# Mutating a minibinder against a Brassicaceae NB-ARC protein

The target is an NB-ARC domain-containing protein from Brassicaceae, and the sequence used here may be just one domain of it. The site lies at the start of that sequence, where a short helix and a β-strand are flanked by loops.

Target sequence: MPCLEKLLQLKEVILKRKSFCGRRMVCSKGGFPQLQKLDFYRLEEWEELIVEEGSMPLLHTLTIDSCPKLKELPDGLRFITSLKSLAFYNMGKRWEKRLSNGGKDYYKVQHIPYVIIR

Starting minibinder, 94 residues: DSVSFKEASEIVLKIFLKLVEIVGKGEKPEKLSKEVAKELGIPSEFTLIPRKVGKNDKYYEAKLYFKGLLIATIYADNKDSSLKIIFEGYGKSN

Structure prediction before any mutation:
């Protein structure tokens, strides 16, 4: 992501199956300054998203679909106050309790009006 | 016989910067030609297919192929040059 995260015109990024096979992805402070939509689809080896404070300041929609090895949502999501929609598709039922009110990861997503887990 | 995400991203960056220039000048998407791709240092195994798409030709589109396999699609809005990138995942991923 390092060469793309500084692009001022980049508003939407979609990563489809086999486009990224790394285990860790880092969204750096000041990165993706205009990004509004970020989609991850069937990244079978992807285990971790790291979001530094100040990354993706205008992100509106985050979608994670069929990424079975993702272990945690990044703590840094709590700083993305622009985020209005978080959608988990085919991620497993464990995420329903973890992201619900009273769940251990609720503090990461409590500012997000629309959290969809299917 | 494949393209890593790093290689694809570097090539997409080159295409993106040129596409912003073309859109900003109001030029036709065919200006993103094979000769221009060669000048940008894009290897000949890659093929770029530029065109206008969307209602009233709202977007410049560039499809990037590696040896015939679609690996990325880049959309640039023709008014404000806002970009969407889809990495299609038909290449090698290391």
């Amino acid at each position: 992501m390092p060469c793309l995260e500084k692009l001022l015109q980049l508003k939407e990024v979609i990563l489809k199956r086999k486009s990224f096979c790394g285990r860790r992805m880092v969204c750096s402070k000041g990165g993706f300054p205009q990004l509004q939509k970020l989609d991850f689809y069937r990244l079978e080896e992807w285990e971790e998203l790291i979001v530094e404070e100040g990354s993706m300041p205008l992100l509106h929609t985050l979608t994670i679909d069929s990424c079975p090895k993702l272990k945690e949502l990044p703590d840094g999501l709590r700083f993305i106050t622009s985020l209005k929609s978080l959608a988990f598709y085919n991620m497993g039922k464990r995420w329903e309790k973890r992201l619900s009110n009273g769940g251990k990861d609720y503090y990461k997503v409590q500012h997000i009006p629309y959290v969809i887990i299917r | 016989d494949s393209v890593s995400f790093k290689e694809a991203s570097e090539i997409v960056l080159k295409i993106f910067l040129k596409l912003v220039e073309i859109v900003g000048k109001g030029e036709k998407p065919e200006k993103l030609s094979k000769e221009v791709a060669k000048e940008l240092g894009i290897p000949s195994e890659f093929t770029l297919i530029p065109r206008k798409v969307g209602k009233n030709d709202k977007y410049y589109e560039a499809k990037l192929y590696f040896k015939g396999l679609l690996i990325a699609t880049i959309y640039a809005d023709n008014k404000d040059s806002s970009l969407k990138i889809i990495f299609e995942g038909y290449g090698k991923s290391n």

The binder's fourth strand, Ser82 to Phe87, pairs through backbone hydrogen bonds with the target between Gln9 and Lys16. Its first helix lies alongside, covering target Met1, Leu4, Leu7, Leu15 and Phe20. All structures and binding effects here are computed, not measured in a laboratory. Each variant is made from, and compared with, the best design so far, which I call the incumbent.

## Ile86→Ala and Phe87→Leu

Predicted affinity after Ile86→Ala and Phe87→Leu in the binder's fourth strand is sharply reduced. Ala86 still touches target Ile14 but no longer reaches Lys16, while Leu87 keeps target Leu15 and loses Leu4. The strand pairing survives, and the binder backbone even adds hydrogen bonds to target Lys16 and Ser19. These apparently cannot replace the lost packing, though this variant alone cannot apportion the blame.

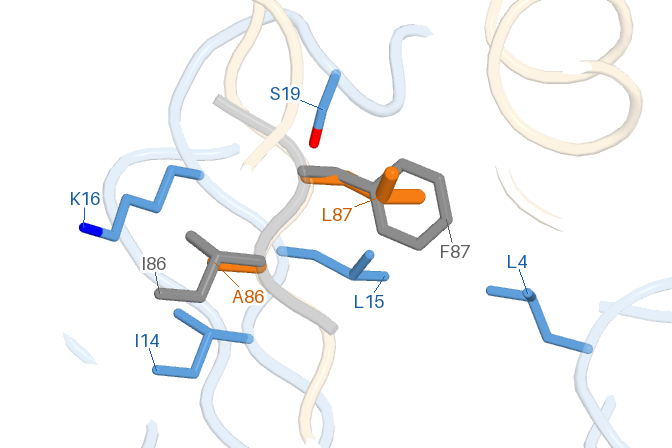
Ile86→Ala and Phe87→Leu, with old side chains in gray, new ones in orange, and target Leu4, Ile14, Leu15, Lys16 and Ser19 in blue. Dashes in these pictures mark polar contacts in a single prediction; the text counts only contacts that most of the models share.

## Ile85→Arg

The binder takes Ile85→Arg, and the computed outcome is a steep decline in binding. Ile85 sits in the middle of the paired strand, its side chain against target Leu4 and Leu10 and its backbone bonded to target Glu12 and Ile14. The arginine variant cannot be placed reliably, so its contacts are unknown. My reading is that a long, charged side chain is poorly tolerated between those leucines.

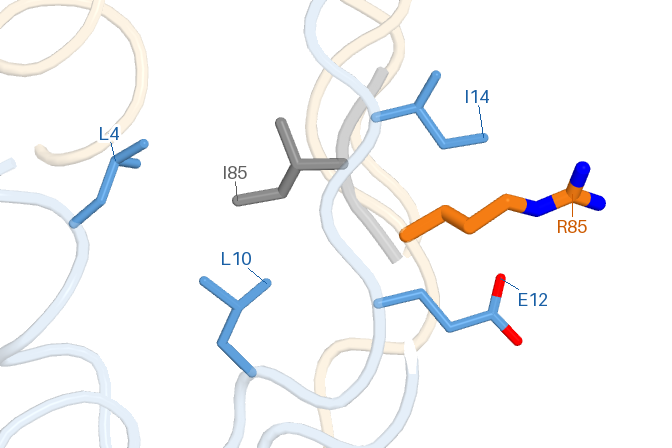
Ile85→Arg, shown with target Leu4, Leu10, Glu12 and Ile14.

## Phe87→Leu

Once Phe87→Leu alone is in the sequence, predicted affinity is lower. Leucine keeps the backbone bonds and the contact with target Leu15, but again misses target Leu4. The binder's helix also loosens, with Phe5 leaving target Leu15 and Ser9 leaving target Leu4. The ring probably completes a hydrophobic cluster shared by both chains. Since the loss is milder than with Ile86→Ala included, Ile86 seems to contribute too.

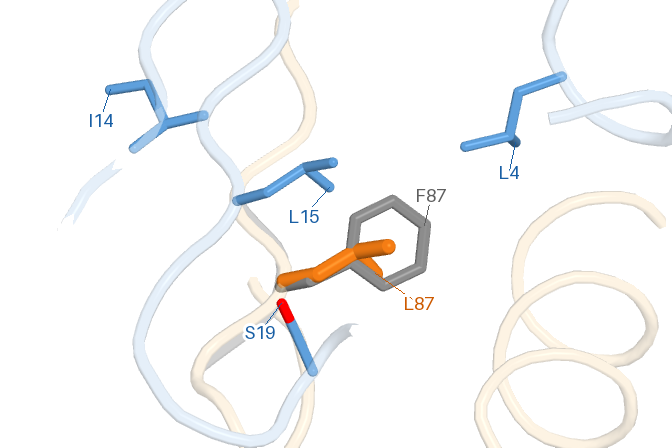
Phe87→Leu beside target Leu4, Ile14, Leu15 and Ser19.

## Phe5→Leu and Ile86→Trp

Modelled affinity after Phe5→Leu and Ile86→Trp is greatly reduced. On the binder's helix, Leu5 holds target Leu15 and Phe20 but gives up Met1 and Ser19. On the strand, Trp86 stays against target Ile14 and trades packing on Lys16 for a hydrogen bond to Glu12. That glutamate loses both its salt bridge to binder Lys84 and its backbone bond to binder Leu83. Either mutation could be responsible for the drop.

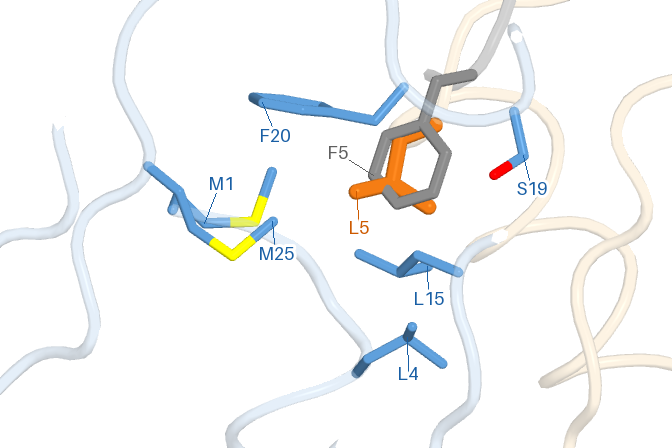
Phe5→Leu among target Met1, Leu4, Leu15, Ser19 and Phe20.

## Ser93→Phe

The mutation Ser93→Phe goes into the binder's tail, and the predicted outcome is essentially no change. Serine only grazes target Lys18, whereas phenylalanine rests against both Lys18 and Ser19. These polar loop residues presumably offer a ring little hydrophobic burial. The starting design remains the incumbent.

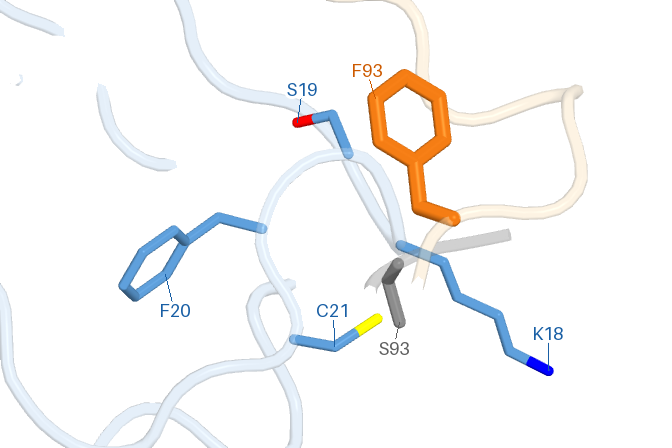
Ser93→Phe near target Lys18, Ser19, Phe20 and Cys21.

## Lys84→His, Phe87→Tyr and Ser93→Leu

With Lys84→His, Phe87→Tyr and Ser93→Leu in the binder, affinity is expected to be much lower. His84 still lies against target Glu12, but the salt bridge is gone, as one would expect of a mostly neutral side chain. Tyr87 keeps the contacts of phenylalanine, and Leu93 finds no lasting partner. The missing charge may matter, as may a hydroxyl brought near target Leu4 and Leu15, but neither is tested separately.

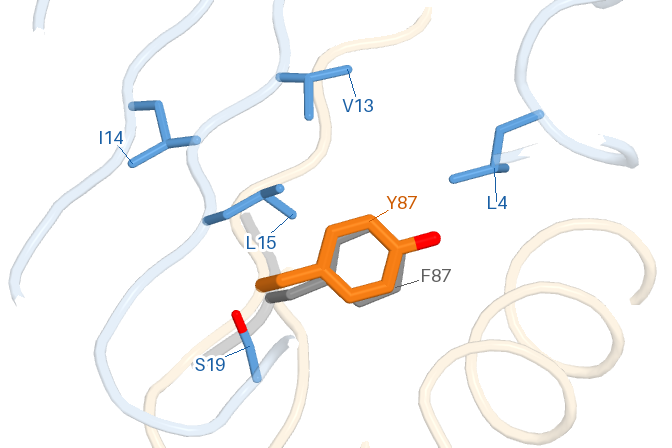
Phe87→Tyr with target Leu4, Val13, Ile14, Leu15 and Ser19.

## Leu13→Glu and Tyr75→Leu

Predicted affinity after Leu13→Glu and Tyr75→Leu is improved, and this variant becomes the incumbent. On the binder's helix, Leu13 lies against target Leu7, whereas Glu13 meets target Cys3. Binder Leu17 takes over the contact with Leu7, while binder Phe16 and Val20 reach target Leu10 and Gln9, respectively. In exchange, binder Leu83 loses target Leu10 and its backbone bond to Glu12.

The helix seems to settle more favorably. However, position 75 in the third strand, which has no stable target contact in either form, could be acting through the binder's fold, so the credit belongs to the pair.

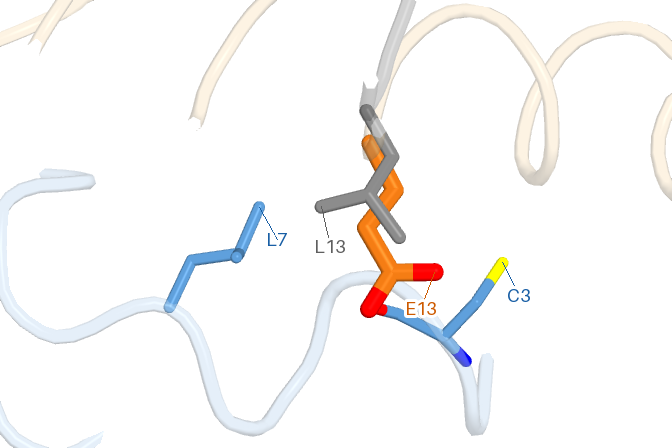
Leu13→Glu next to target Cys3 and Leu7.

## Val12→Phe and Gly89→Gln

The binder receives Val12→Phe and Gly89→Gln, and the computed result is a large decline. Helix position 12 only brushes target Leu4 either way, and loop position 89 stays at the fringe of target Arg17 to Ser19. Binder Glu13 loses target Cys3, but Asp80 gains a salt bridge to target Lys11 and Leu83 regains its bond to target Glu12. These contacts do not explain so large a loss. Crowding within the binder, or a loop that needs glycine's flexibility, might.

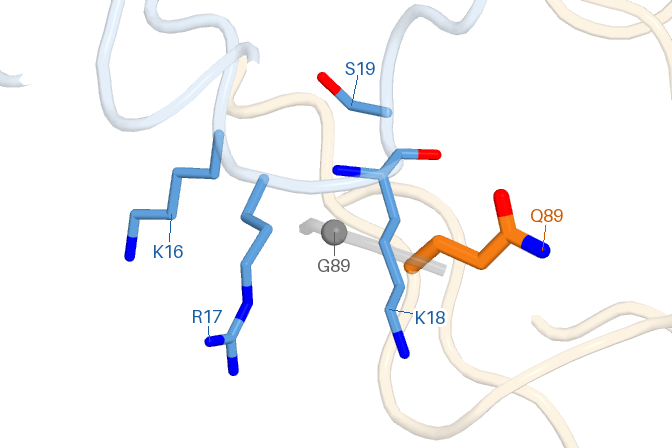
Gly89→Gln alongside target Lys16, Arg17, Lys18 and Ser19.

## Lys84→Gln, Phe87→Tyr and Glu88→Asp

Once the binder carries Lys84→Gln, Phe87→Tyr and Glu88→Asp, modelled affinity is far lower. Gln84 replaces the salt bridge to target Glu12 with a hydrogen bond. Tyr87 adds a contact with target Ser19, and the shorter Asp88 still pairs with target Lys16. Binder Leu83 also loses a backbone bond to target Gln9 and gains one to Glu12. Losing Lys84 while introducing Tyr87 again goes with a large drop, and again their effects cannot be separated.

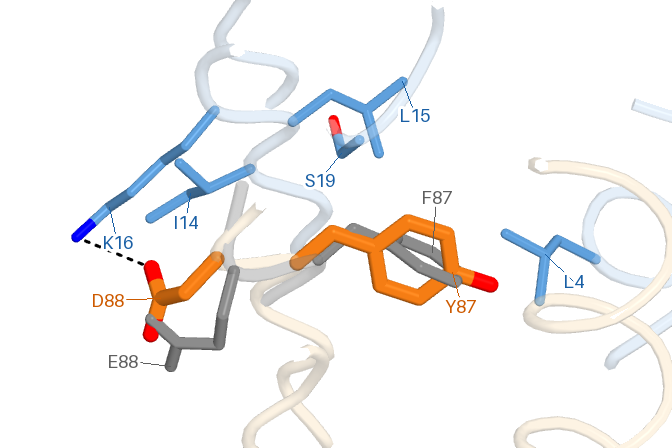
Phe87→Tyr and Glu88→Asp with target Leu4, Ile14, Leu15, Lys16 and Ser19.

## Tyr90→Asn

Computed affinity after Tyr90→Asn is improved, so the mutation is carried forward. In the loop following the binder's fourth strand, tyrosine merely skims target Arg17 and Lys18. Asparagine sits against Lys18 and hydrogen-bonds to its backbone. A short amide is well suited to meeting an exposed peptide group, which is the likely source of the gain.

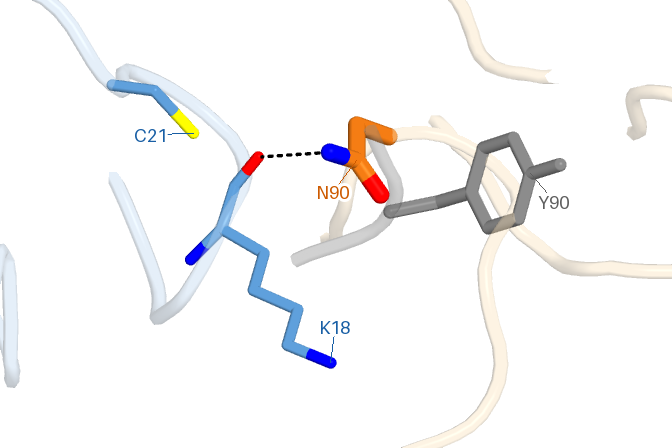
Tyr90→Asn near target Lys18 and Cys21.

## Phe5→Trp, Phe16→Met and Lys84→Ser

The binder takes Phe5→Trp, Phe16→Met and Lys84→Ser, with no appreciable change in predicted binding, and the incumbent stays. Trp5 keeps target Met1, Leu15 and Phe20 and adds Leu4. Met16 holds target Leu7 and Leu10 but releases Gln9, and Ser84 offers target Glu12 a hydrogen bond in place of the salt bridge. Gains and losses may cancel. In this combination, at least, the Lys84 salt bridge is dispensable, which shifts some suspicion for the earlier drops toward Tyr87.

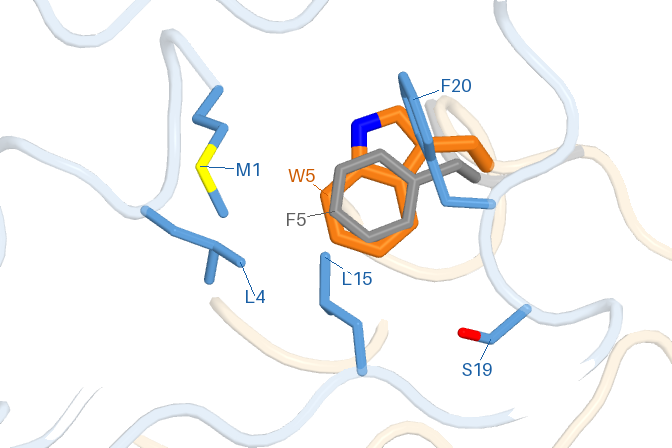
Phe5→Trp among target Met1, Leu4, Leu15, Ser19 and Phe20.

## Lys92→Val

With Lys92→Val in the binder's tail, expected affinity is lower. Lysine has no persistent contact with the target, whereas valine settles on target Ser19. Binder Lys84 also picks up target Ile14, but Asn90 no longer rests against target Lys18. Valine may draw the tail away from a more useful arrangement.

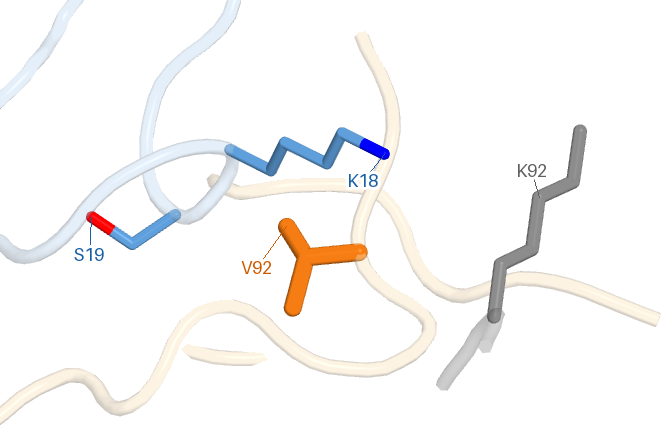
Lys92→Val by target Lys18 and Ser19, with the old binder superimposed on the new pose.

## Phe16→Ala and Lys92→Val

Predicted affinity after Phe16→Ala and Lys92→Val is about unchanged, and the pair is not adopted. Val92 again touches target Ser19 while binder Asn90 loses its packing on target Lys18. Binder Phe16 spans target Leu7, Gln9 and Leu10, but alanine hardly reaches Leu7. Other binder residues fill in, Glu13 against Leu7 and Leu83 against Gln9 and Leu10. Since Lys92→Val alone is a loss, removing the ring appears to compensate, perhaps by letting its neighbors approach.

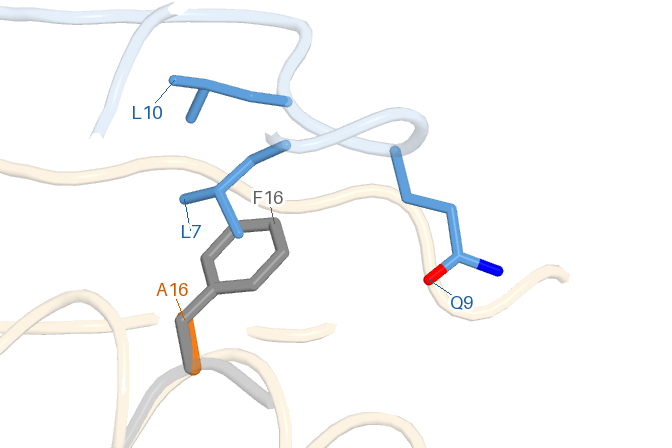
Phe16→Ala opposite target Leu7, Gln9 and Leu10.

## Phe16→Ala, Gly24→Lys and Asn78→Thr

The binder receives Phe16→Ala, Gly24→Lys and Asn78→Thr, and the modelled outcome is an improvement, so all three join the incumbent. Ala16 again gives up the ring's contacts, and binder Glu13 again reaches target Leu7. Binder Glu10 now meets target Cys3, and Asp80 forms a salt bridge with target Lys11.

Lys24 only grazes target Gln9, though replacing a glycine may steady the helix, and loop position 78 has no regular target contact before or after. The benefit looks indirect and cannot be assigned to any one mutation.

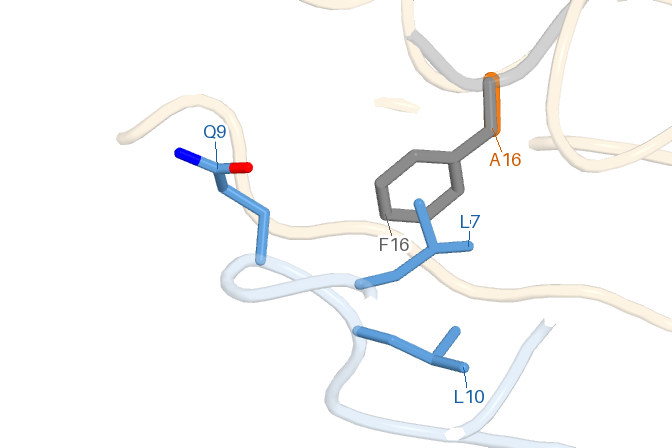
Phe16→Ala, shown with target Leu7, Gln9 and Leu10.

## Ile85→Tyr

Once Ile85→Tyr is in the binder's strand, predicted affinity is much lower. Tyrosine keeps the backbone bonds and the contact with target Leu10, and also reaches target Leu7. Elsewhere, binder Phe87 gains target Val13, while Asn94 loses a hydrogen bond to target Arg17. The contacts hardly account for the size of the drop. Taken with the arginine result, it suggests that this leucine-lined space dislikes large side chains with polar ends.

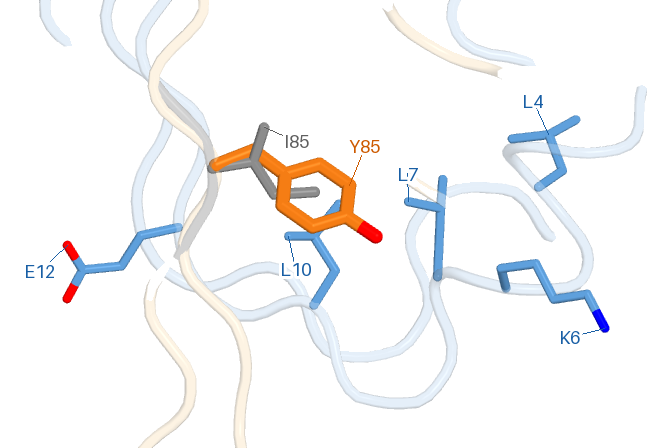
Ile85→Tyr amid target Leu4, Lys6, Leu7, Leu10 and Glu12.

## Gly89→Asn and Asn90→Tyr

Computed affinity after Gly89→Asn and Asn90→Tyr in the binder's loop is reduced. Where glycine skims target Arg17 to Ser19, Asn89 brushes only Arg17. Tyr90 gives up asparagine's hold on target Lys18, and binder Asn94 loses its bond to target Arg17. This agrees with the earlier preference for Asn90, although replacing the glycine may also contribute.

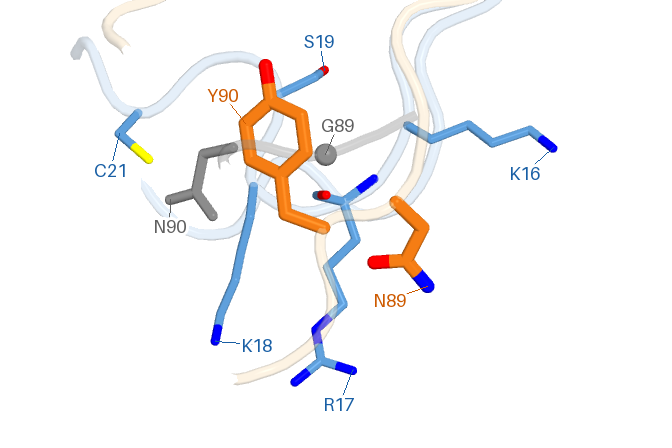
Gly89→Asn and Asn90→Tyr beside target Lys16, Arg17, Lys18, Ser19 and Cys21.

## The resulting design and what the target wants

The best design of the series carries Leu13→Glu, Phe16→Ala, Gly24→Lys, Tyr75→Leu, Asn78→Thr and Tyr90→Asn. It is predicted to bind far better than the start, and its interface is modelled with confidence.

Final sequence: DSVSFKEASEIVEKIALKLVEIVKKGEKPEKLSKEVAKELGIPSEFTLIPRKVGKNDKYYEAKLYFKGLLIATILADTKDSSLKIIFEGNGKSN

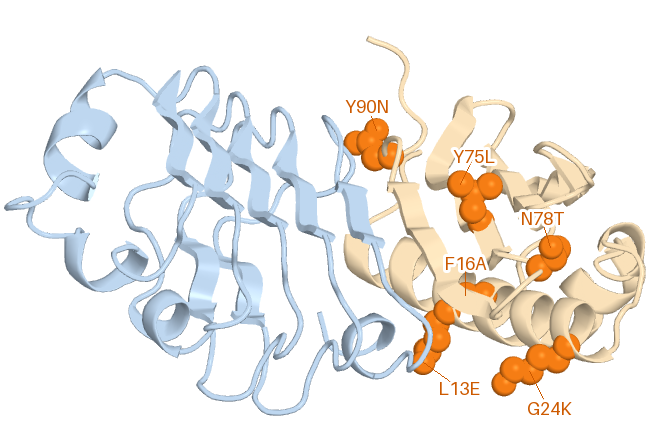
The whole final complex, with the target in pale blue, the binder in pale orange, and side chains that differ from the start as orange spheres.

The predictions favor a binder strand paired with target Gln9 to Lys16 and carrying well-fitted hydrophobic side chains. That means isoleucine at binder position 85 against target Leu10, isoleucine at 86 across target Ile14 and Lys16, and phenylalanine at 87 between target Leu4 and Leu15. Around them, binder Asp80, Lys84 and Glu88 complement target Lys11, Glu12 and Lys16, although serine at 84 is tolerated in one combination.

On the binder's helix, the models favor an aromatic residue at 5 over target Met1, Leu15 and Phe20, with Leu17 against target Leu7. Position 16 can be small, and glutamate at 13 fits beside target Cys3 and Leu7, though both are tested only alongside other mutations. In the loop beyond the strand, asparagine at 90 is preferred to tyrosine next to target Lys18.

The predictions argue against arginine or tyrosine at binder position 85, leucine at 87 and valine alone at 92. Less firmly, they discourage tyrosine at 87 and replacing Ile86 or Gly89. Extra hydrophobic contact with the target's polar Lys18 and Ser19 brings no predicted gain by itself.